# Editing a nanobody against hydroxymyristoyl-ACP dehydratase

The target was hydroxymyristoyl-ACP dehydratase from Gammaproteobacteria.

Target sequence: MQTLIQSTIRHIGAGHPSLPGHFPGHPVVPGVVILDQVAAVAHAHGLGPVEALPQVKFLAPLGPETAFRVEIDPPGHGGRQAFRVLAADGEAPVTFCAGQLITTHDTADA

Starting nanobody, numbered sequentially along the chain: DVQLQESGGGLVQAGGSLRLSCAASGSISRFFILGWWRQAPGKEREFVARILGSGSIYLADSVKGRFTISIDSAENTLALQMNRLKPEDTAVYYCFASFTERYWGQGTQVTVSS

Predicted complex (target, then binder):
Amino acid sequence: MQTLIQSTIRHIGAGHPSLPGHFPGHPVVPGVVILDQVAAVAHAHGLGPVEALPQVKFLAPLGPETAFRVEIDPPGHGGRQAFRVLAADGEAPVTFCAGQLITTHDTADA
Amino acid sequence: DVQLQESGGGLVQAGGSLRLSCAASGSISRFFILGWWRQAPGKEREFVARILGSGSIYLADSVKGRFTISIDSAENTLALQMNRLKPEDTAVYYCFASFTERYWGQGTQVTVSS
Repeated sequence: MQTLIQSTIRHIGAGHPSLPGHFPGHPVVPGVVILDQVAAVAHAHGLGPVEALPQVKFLAPLGPETAFRVEIDPPGHGGRQAFRVLAADGEAPVTFCAGQLITTHDTADA
Repeated sequence: DVQLQESGGGLVQAGGSLRLSCAASGSISRFFILGWWRQAPGKEREFVARILGSGSIYLADSVKGRFTISIDSAENTLALQMNRLKPEDTAVYYCFASFTERYWGQGTQVTVSS
């Protein structure tokens, strides 16, 4: 039985190397860094490597030091898993990013 | 349309090195996922290494410390440096690029003799 994956609270530090190129004076976490977090959470919870992101929507800008969680649903039909990047508890109820991912399943099954 | 072409495969003695290269017809910077998979005879295709658009790198445990993945933005190529090769690394190696859709190269044979 698969359950919802929910990460611990995460943030992108103000010193993150991606921030100086995005945007001087108005730092916003680049979308690819947000998707990095989704891929890292998938890996940390035993999913295989992310192979594709069939759907991605960036719904609100994510700032440095802003607390968030990543949630990944169990696989639906076709093996796609919905994901979302949400403001953490105690923050305004914001969804920063949502979409679907596909992972490589472990091939060592016996 | 995206086309991926691998090069650099061949026959090498165990303990040797090879460098694989993958050229893309369009800019590789538009993909979130760039990587290498391999398939040995009679086995399913398996993950080797990937680099994300952010620069984040993940390697399969079986190749950590031996393989390095990199991007040459000026040449628009993805590379896999393979050191201390073992016979179990023998496979067809596929370049992989993805974001919403998955694109595969045609494969290059790597054969590691003992």

All structures and outcomes were computed rather than measured, with each edit judged by its modelled interface.

## The CDR loops and the target residues beneath them

The first step changed the nanobody's threonine 100 to methionine, in CDR3, where the threonine rested against target Pro54. Predicted binding was essentially unchanged, and the starting sequence remained the template, the best design so far on which each step was built. Met100 met the same proline, and its extra length found no new partner.

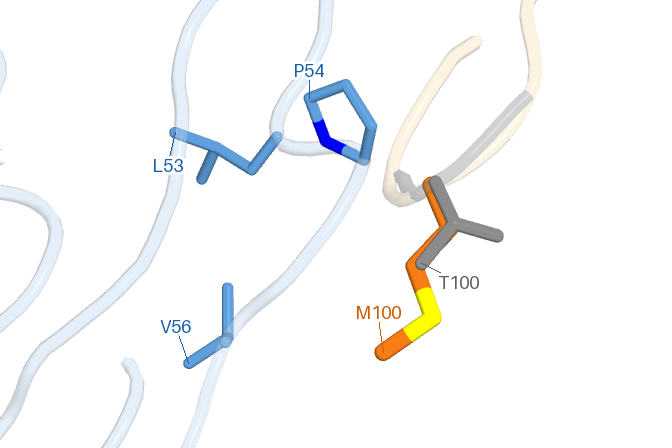
Threonine 100 to methionine beside target Leu53, Pro54 and Val56, with the old side chain gray, the new one orange and target residues blue. These views use one predicted model apiece and draw its polar contacts as dashes; a bond that most other predictions lack is treated as absent in the text.

Next, serine 54 to arginine in CDR2 was paired with arginine 102 to glutamate in CDR3. Ser54 had hydrogen-bonded to target Asp36, while Arg102 lay against target Glu51 and Ala52 and formed a salt bridge with the glutamate. The variant ranked far lower and was dropped. It could not be placed reliably on the target. Putting a negative charge beside Glu51 was a plausible cause, but the bulky arginine at 54 may also have contributed.

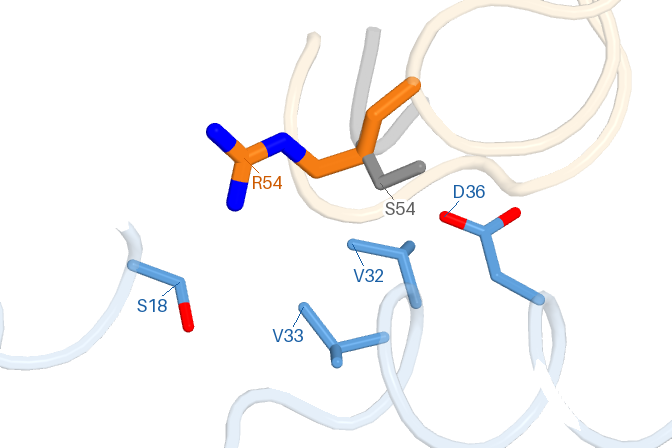
Serine 54 to arginine near target Ser18, Val32, Val33 and Asp36.

In CDR1, phenylalanine 32 to leucine replaced a ring that sat on target Val32, Leu35 and Leu53. The result was a poorer predicted binder, so Phe32 stayed. Leucine still reached both target leucines but lost Val32, suggesting that it was too small to span this hydrophobic patch.

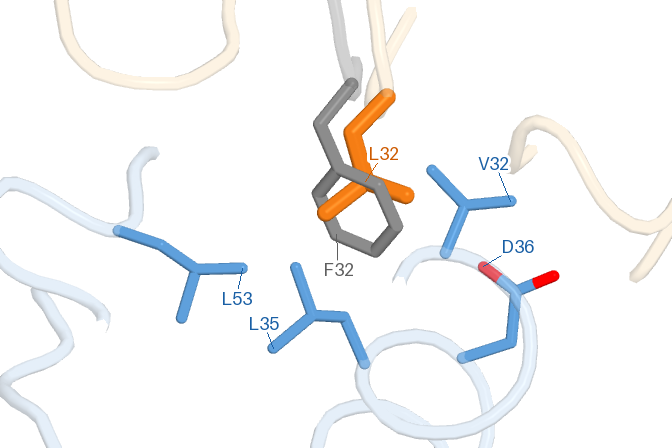
Phenylalanine 32 to leucine among target Val32, Leu35, Asp36 and Leu53.

Phenylalanine 99 to leucine made the same exchange in CDR3. Phe99 had contacted target Leu35 and Leu53, with a main-chain hydrogen bond to the latter. This edit was expected to reduce affinity and was set aside. The hydrogen bond survived but the packing did not, so the ring appeared to matter in its own right.

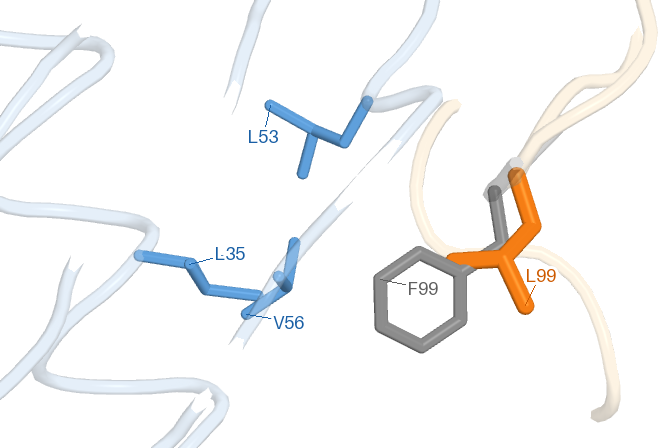
Phenylalanine 99 to leucine facing target Leu35, Leu53 and Val56.

Glycine 53 to asparagine added a side chain at a CDR2 position that had no consistent contact with the target. The design ranked about level with the template, which was retained. Asn53 only grazed target Val32, a nonpolar partner with little to offer an amide. The binder's Tyr58 gained contact with target Pro49, without evident benefit.

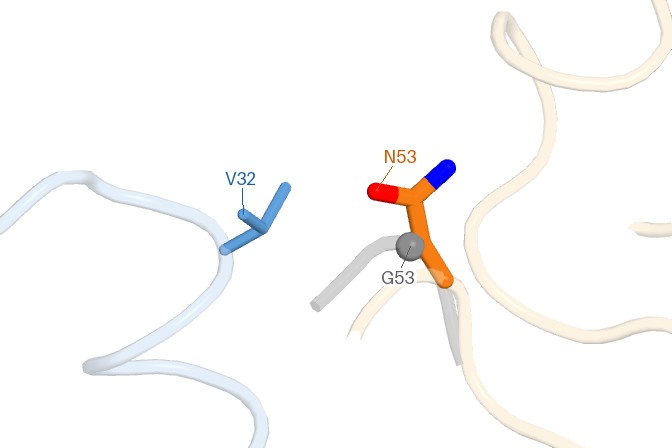
Glycine 53 to asparagine next to target Val32.

## Around the target's Pro49 to Pro54 loop and nearby helix

Arginine 50 to tyrosine in CDR2 came together with serine 98 to leucine in CDR3. Arg50 had only brushed target Ala39, whereas Ser98 hydrogen-bonded to the backbone of target Glu51. The pair was predicted to bind far worse and was discarded. No dependable model of the complex emerged. Leucine lacks the hydroxyl for that bond, though its effect could not be separated from the tyrosine's.

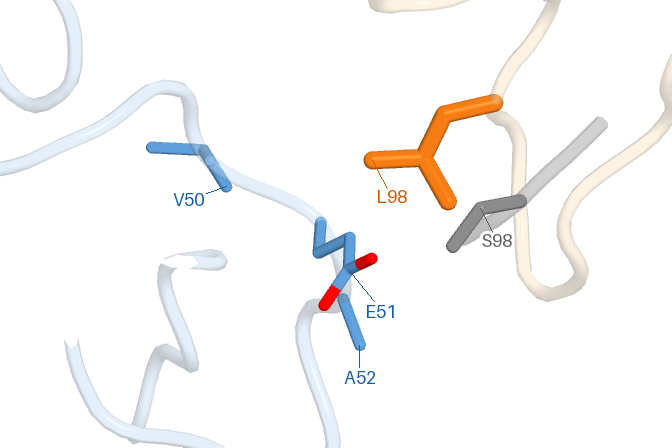
Serine 98 to leucine beside target Val50, Glu51 and Ala52.

The following step combined isoleucine 33 to tyrosine in CDR1 with tyrosine 58 to arginine in CDR2. Ile33 had nestled against target Val50 and Glu51, and Tyr58 against target His43. Predicted affinity fell sharply, leaving the template unchanged. The binding geometry was uncertain, so crowding at 33 and loss of aromatic packing at 58 remained only possible explanations.

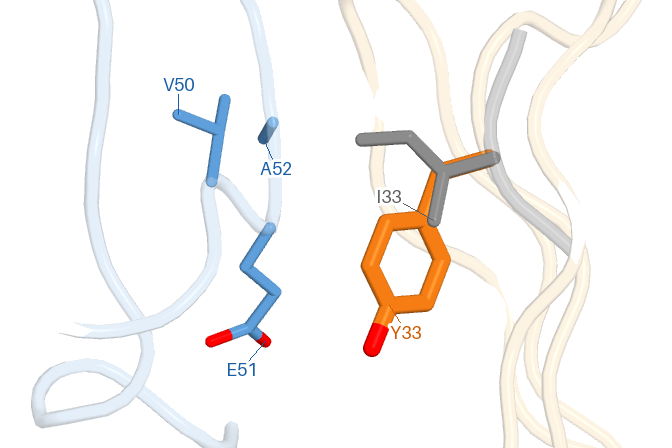
Isoleucine 33 to tyrosine near target Val50, Glu51 and Ala52.

Serine 56 to isoleucine, in CDR2, was tried with threonine 100 to leucine. Ser56 had made marginal contact with target Asp36, and Thr100 lay on target Pro54. This was a much poorer predicted binder and was not kept. Its contacts could not be assigned with confidence. Both edits traded a hydroxyl for a hydrocarbon, which might have been costly beside the charged Asp36, but neither was tested alone.

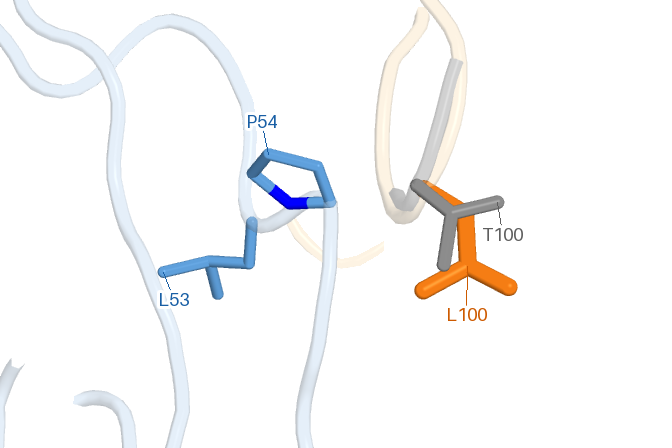
Threonine 100 to leucine beside target Leu53 and Pro54.

Arginine 50 to methionine and serine 98 to threonine revisited the light contact with target Ala39 and the hydrogen bond to the target's Glu51 backbone. The design ranked far below the template and was dropped. Again the complex had no trustworthy arrangement. Threonine retains a hydroxyl, so its added methyl may have fitted poorly, or the methionine may have been responsible.

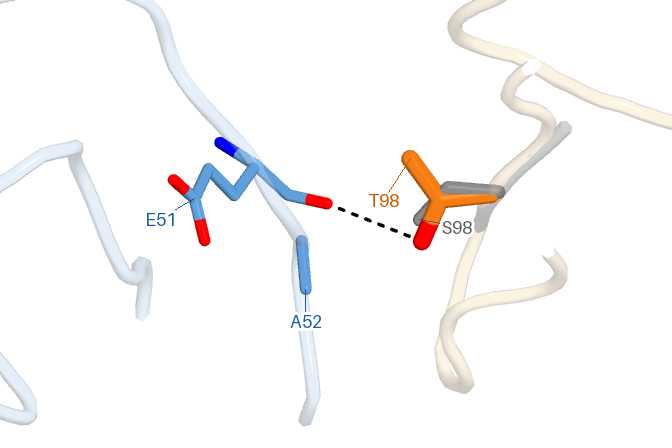
Serine 98 to threonine next to target Glu51 and Ala52.

## CDR2 and the helix around target Asp36

Leucine 52 to alanine shortened a CDR2 side chain that leaned on target Asp36. It was predicted to bind worse, and Leu52 was retained. Alanine scarcely reached the aspartate. The binder's Phe32 picked up contact with Asp36, but apparently did not make up for the missing bulk.

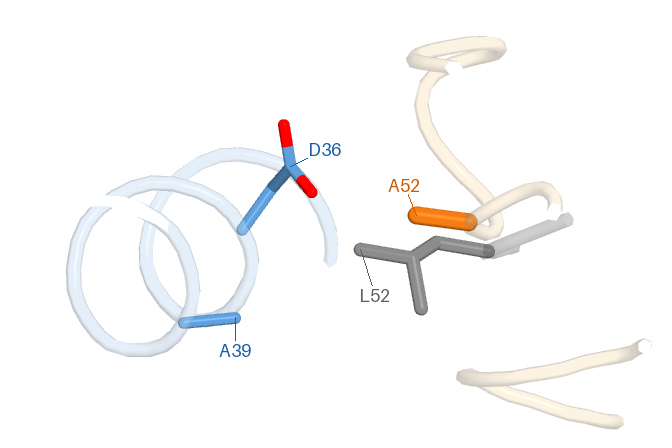
Leucine 52 to alanine near target Asp36 and Ala39.

Serine 54 to threonine and serine 56 to threonine were made together. Both serines faced target Asp36, the first hydrogen-bonded to it and the second only just in contact. The pair was expected to enhance affinity and became the new template. Both threonines hydrogen-bonded to Asp36, and Thr54 also packed against it and target Val32 and Val33. Elsewhere on the binder, Arg50 gained contact with target Pro49 and a hydrogen bond to the backbone of target Val50, while Leu52 eased away from Asp36. Threonine probably suited this mixed surface by offering both a hydroxyl and a methyl, although the credit could not be divided between the edits.

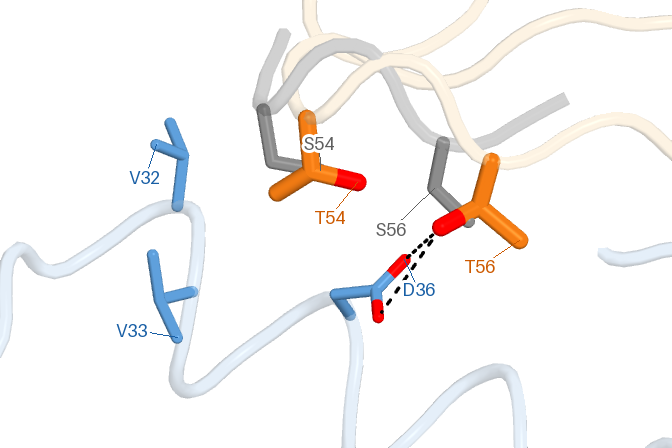
Serines 54 and 56 to threonine against target Val32, Val33 and Asp36.

Threonine 54 to isoleucine then altered the residue that covered those two valines and bonded to Asp36. The variant ranked lower than the new template, so Thr54 stayed. Isoleucine merely skimmed target His16, Val32, Val33 and Asp36, suggesting that the hydrogen bond had helped hold the side chain close enough to pack.

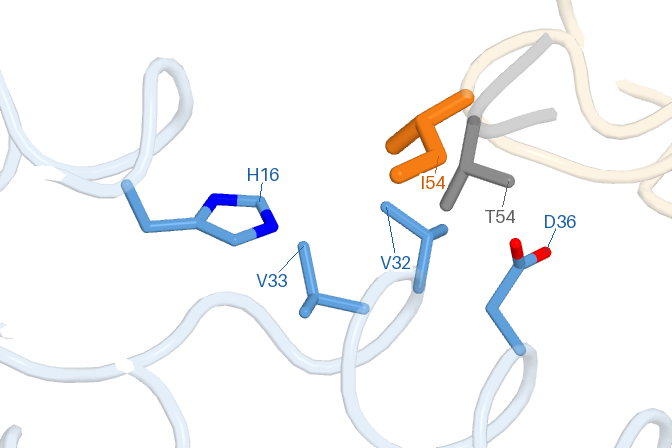
Threonine 54 to isoleucine among target His16, Val32, Val33 and Asp36.

Threonine 56 to histidine replaced the other hydrogen-bond partner of target Asp36. Predicted binding weakened, and the threonine was kept. His56 still bonded to Asp36 and also pressed against it, as did the binder's Leu52, but Arg50 lost its packing with target Pro49. The larger ring may have shifted CDR2, though the contacts did not clearly explain the decline.

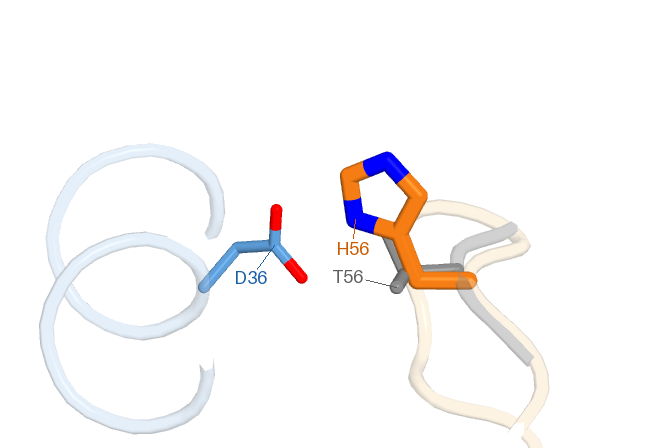
Threonine 56 to histidine beside target Asp36.

## The hydrophobic patch and its borders

Phenylalanine 99 to isoleucine put a branched aliphatic group where the ring had met target Leu35 and Leu53. A poorer predicted binder resulted, and Phe99 remained. As with leucine, only the main-chain hydrogen bond to Leu53 persisted. Hydrophobicity alone seemed insufficient without the ring's reach.

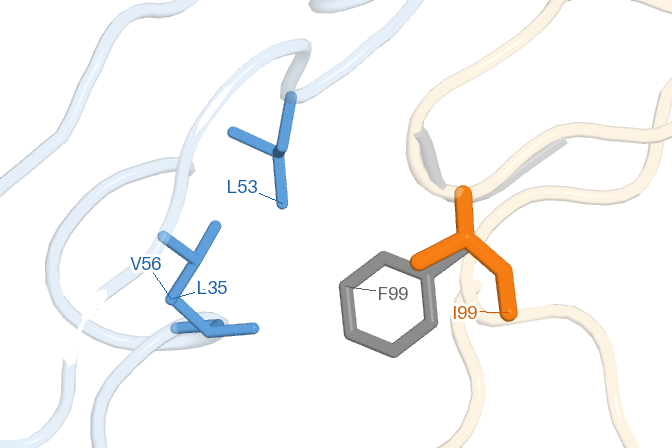
Phenylalanine 99 to isoleucine facing target Leu35, Leu53 and Val56.

Glycine 53 to alanine returned to the CDR2 position that lacked a steady partner. This design ranked higher and was adopted as the template. The new methyl settled against target Val32. A small nonpolar group probably matched the valine better than asparagine had, although asparagine was tried on the earlier template.

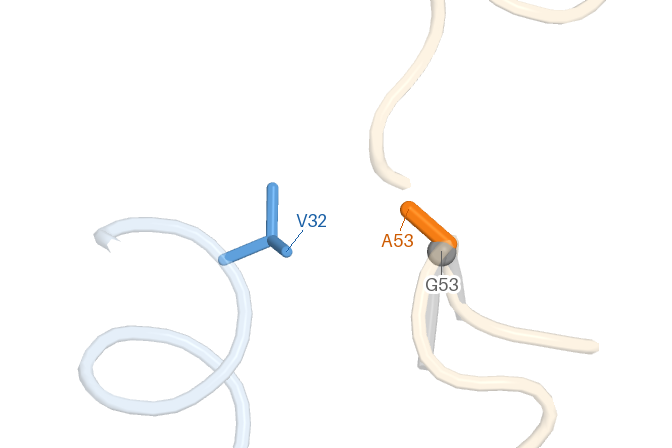
Glycine 53 to alanine next to target Val32.

Threonine 100 to glutamine again changed the residue lying on target Pro54. Expected affinity hardly moved, and the edit was not carried forward. Glutamine kept the proline contact, as methionine had, suggesting that this spot accepted several side chains without rewarding length.

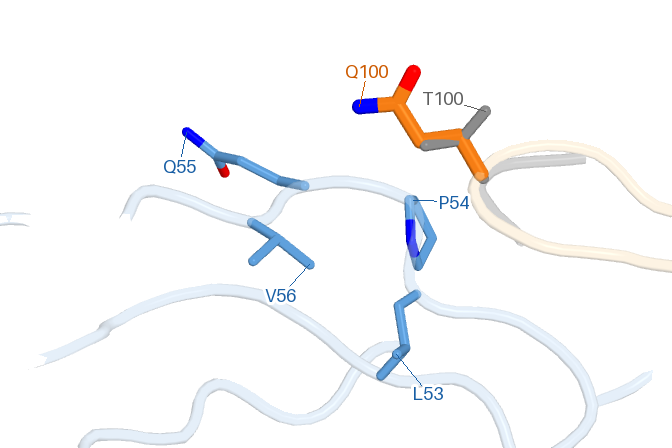
Threonine 100 to glutamine along target Leu53, Pro54, Gln55 and Val56.

## CDR2 between the target's helix and loops

Arginine 50 to phenylalanine replaced a residue that by now touched target Pro49 and Val50 and hydrogen-bonded to the Val50 backbone. The variant was predicted to bind better and became the template. Phe50 gave up the hydrogen bond but spread across target Pro49, Val50, Glu51 and Thr104. The binder's framework Phe47 also gained Thr104, and its Tyr58 gained Pro49. Broader packing likely outweighed the lost bond. This hinted that Ser98 mattered in the two earlier pairs, but those used other residues at 50 and another template.

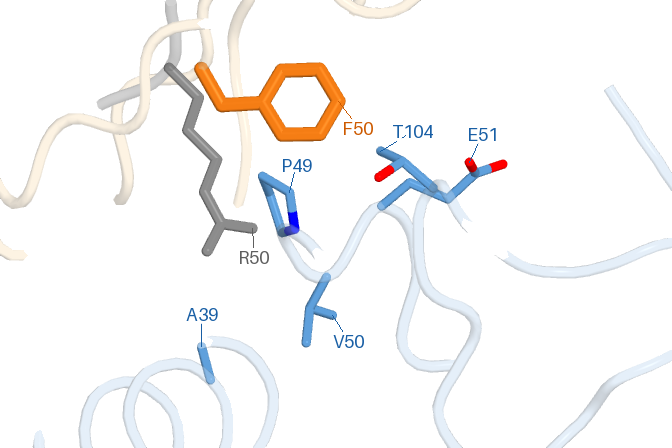
Arginine 50 to phenylalanine among target Ala39, Pro49, Val50, Glu51 and Thr104.

Leucine 52 to alanine was repeated on this template, where the leucine made only glancing contact with target Asp36 and Ala39. It again ranked lower and was rejected. Ala52 stayed at the fringe of Asp36. The binder's Phe32 exchanged target Val32 for Asp36 and Ala39, and its Ile33 lost target Val50 and Glu51. Leu52 may therefore have helped position CDR1 despite touching little itself.

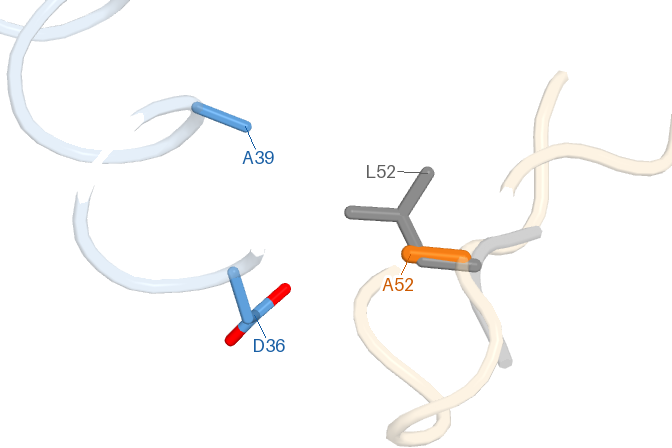
Leucine 52 to alanine beside target Asp36 and Ala39.

## The interface as a whole

The best design combined serine 54 to threonine, serine 56 to threonine, glycine 53 to alanine and arginine 50 to phenylalanine, all in CDR2. It ranked far higher than the starting nanobody, and its interface was predicted with confidence.

Final sequence: DVQLQESGGGLVQAGGSLRLSCAASGSISRFFILGWWRQAPGKEREFVAFILATGTIYLADSVKGRFTISIDSAENTLALQMNRLKPEDTAVYYCFASFTERYWGQGTQVTVSS

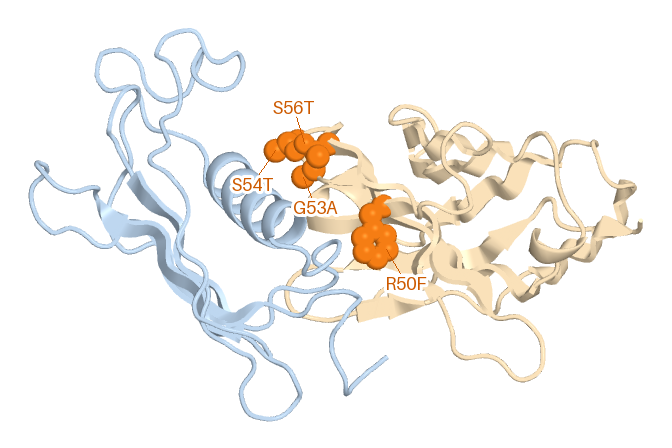
The final complex, with the target pale blue, the binder pale orange and the side chains that differ from the start as orange spheres.

The predictions favored a binder with phenylalanines at 32 and 99 over the target's Leu35 and Leu53 patch, and another at 50 against target Pro49 to Glu51 and Thr104. Along the target helix, they favored a small nonpolar residue at binder position 53, threonines at 54 and 56 bonding to Asp36, and the bulk of leucine at 52. Binder position 100 tolerated methionine or glutamine without gain.

They disfavored smaller aliphatic residues at binder positions 32 and 99, alanine at 52, isoleucine at 54 and histidine at 56. They also supported keeping the binder's Ile33, Tyr58, Ser98 and the Arg102 salt bridge to target Glu51, with less certainty because these were only ever changed in pairs of edits.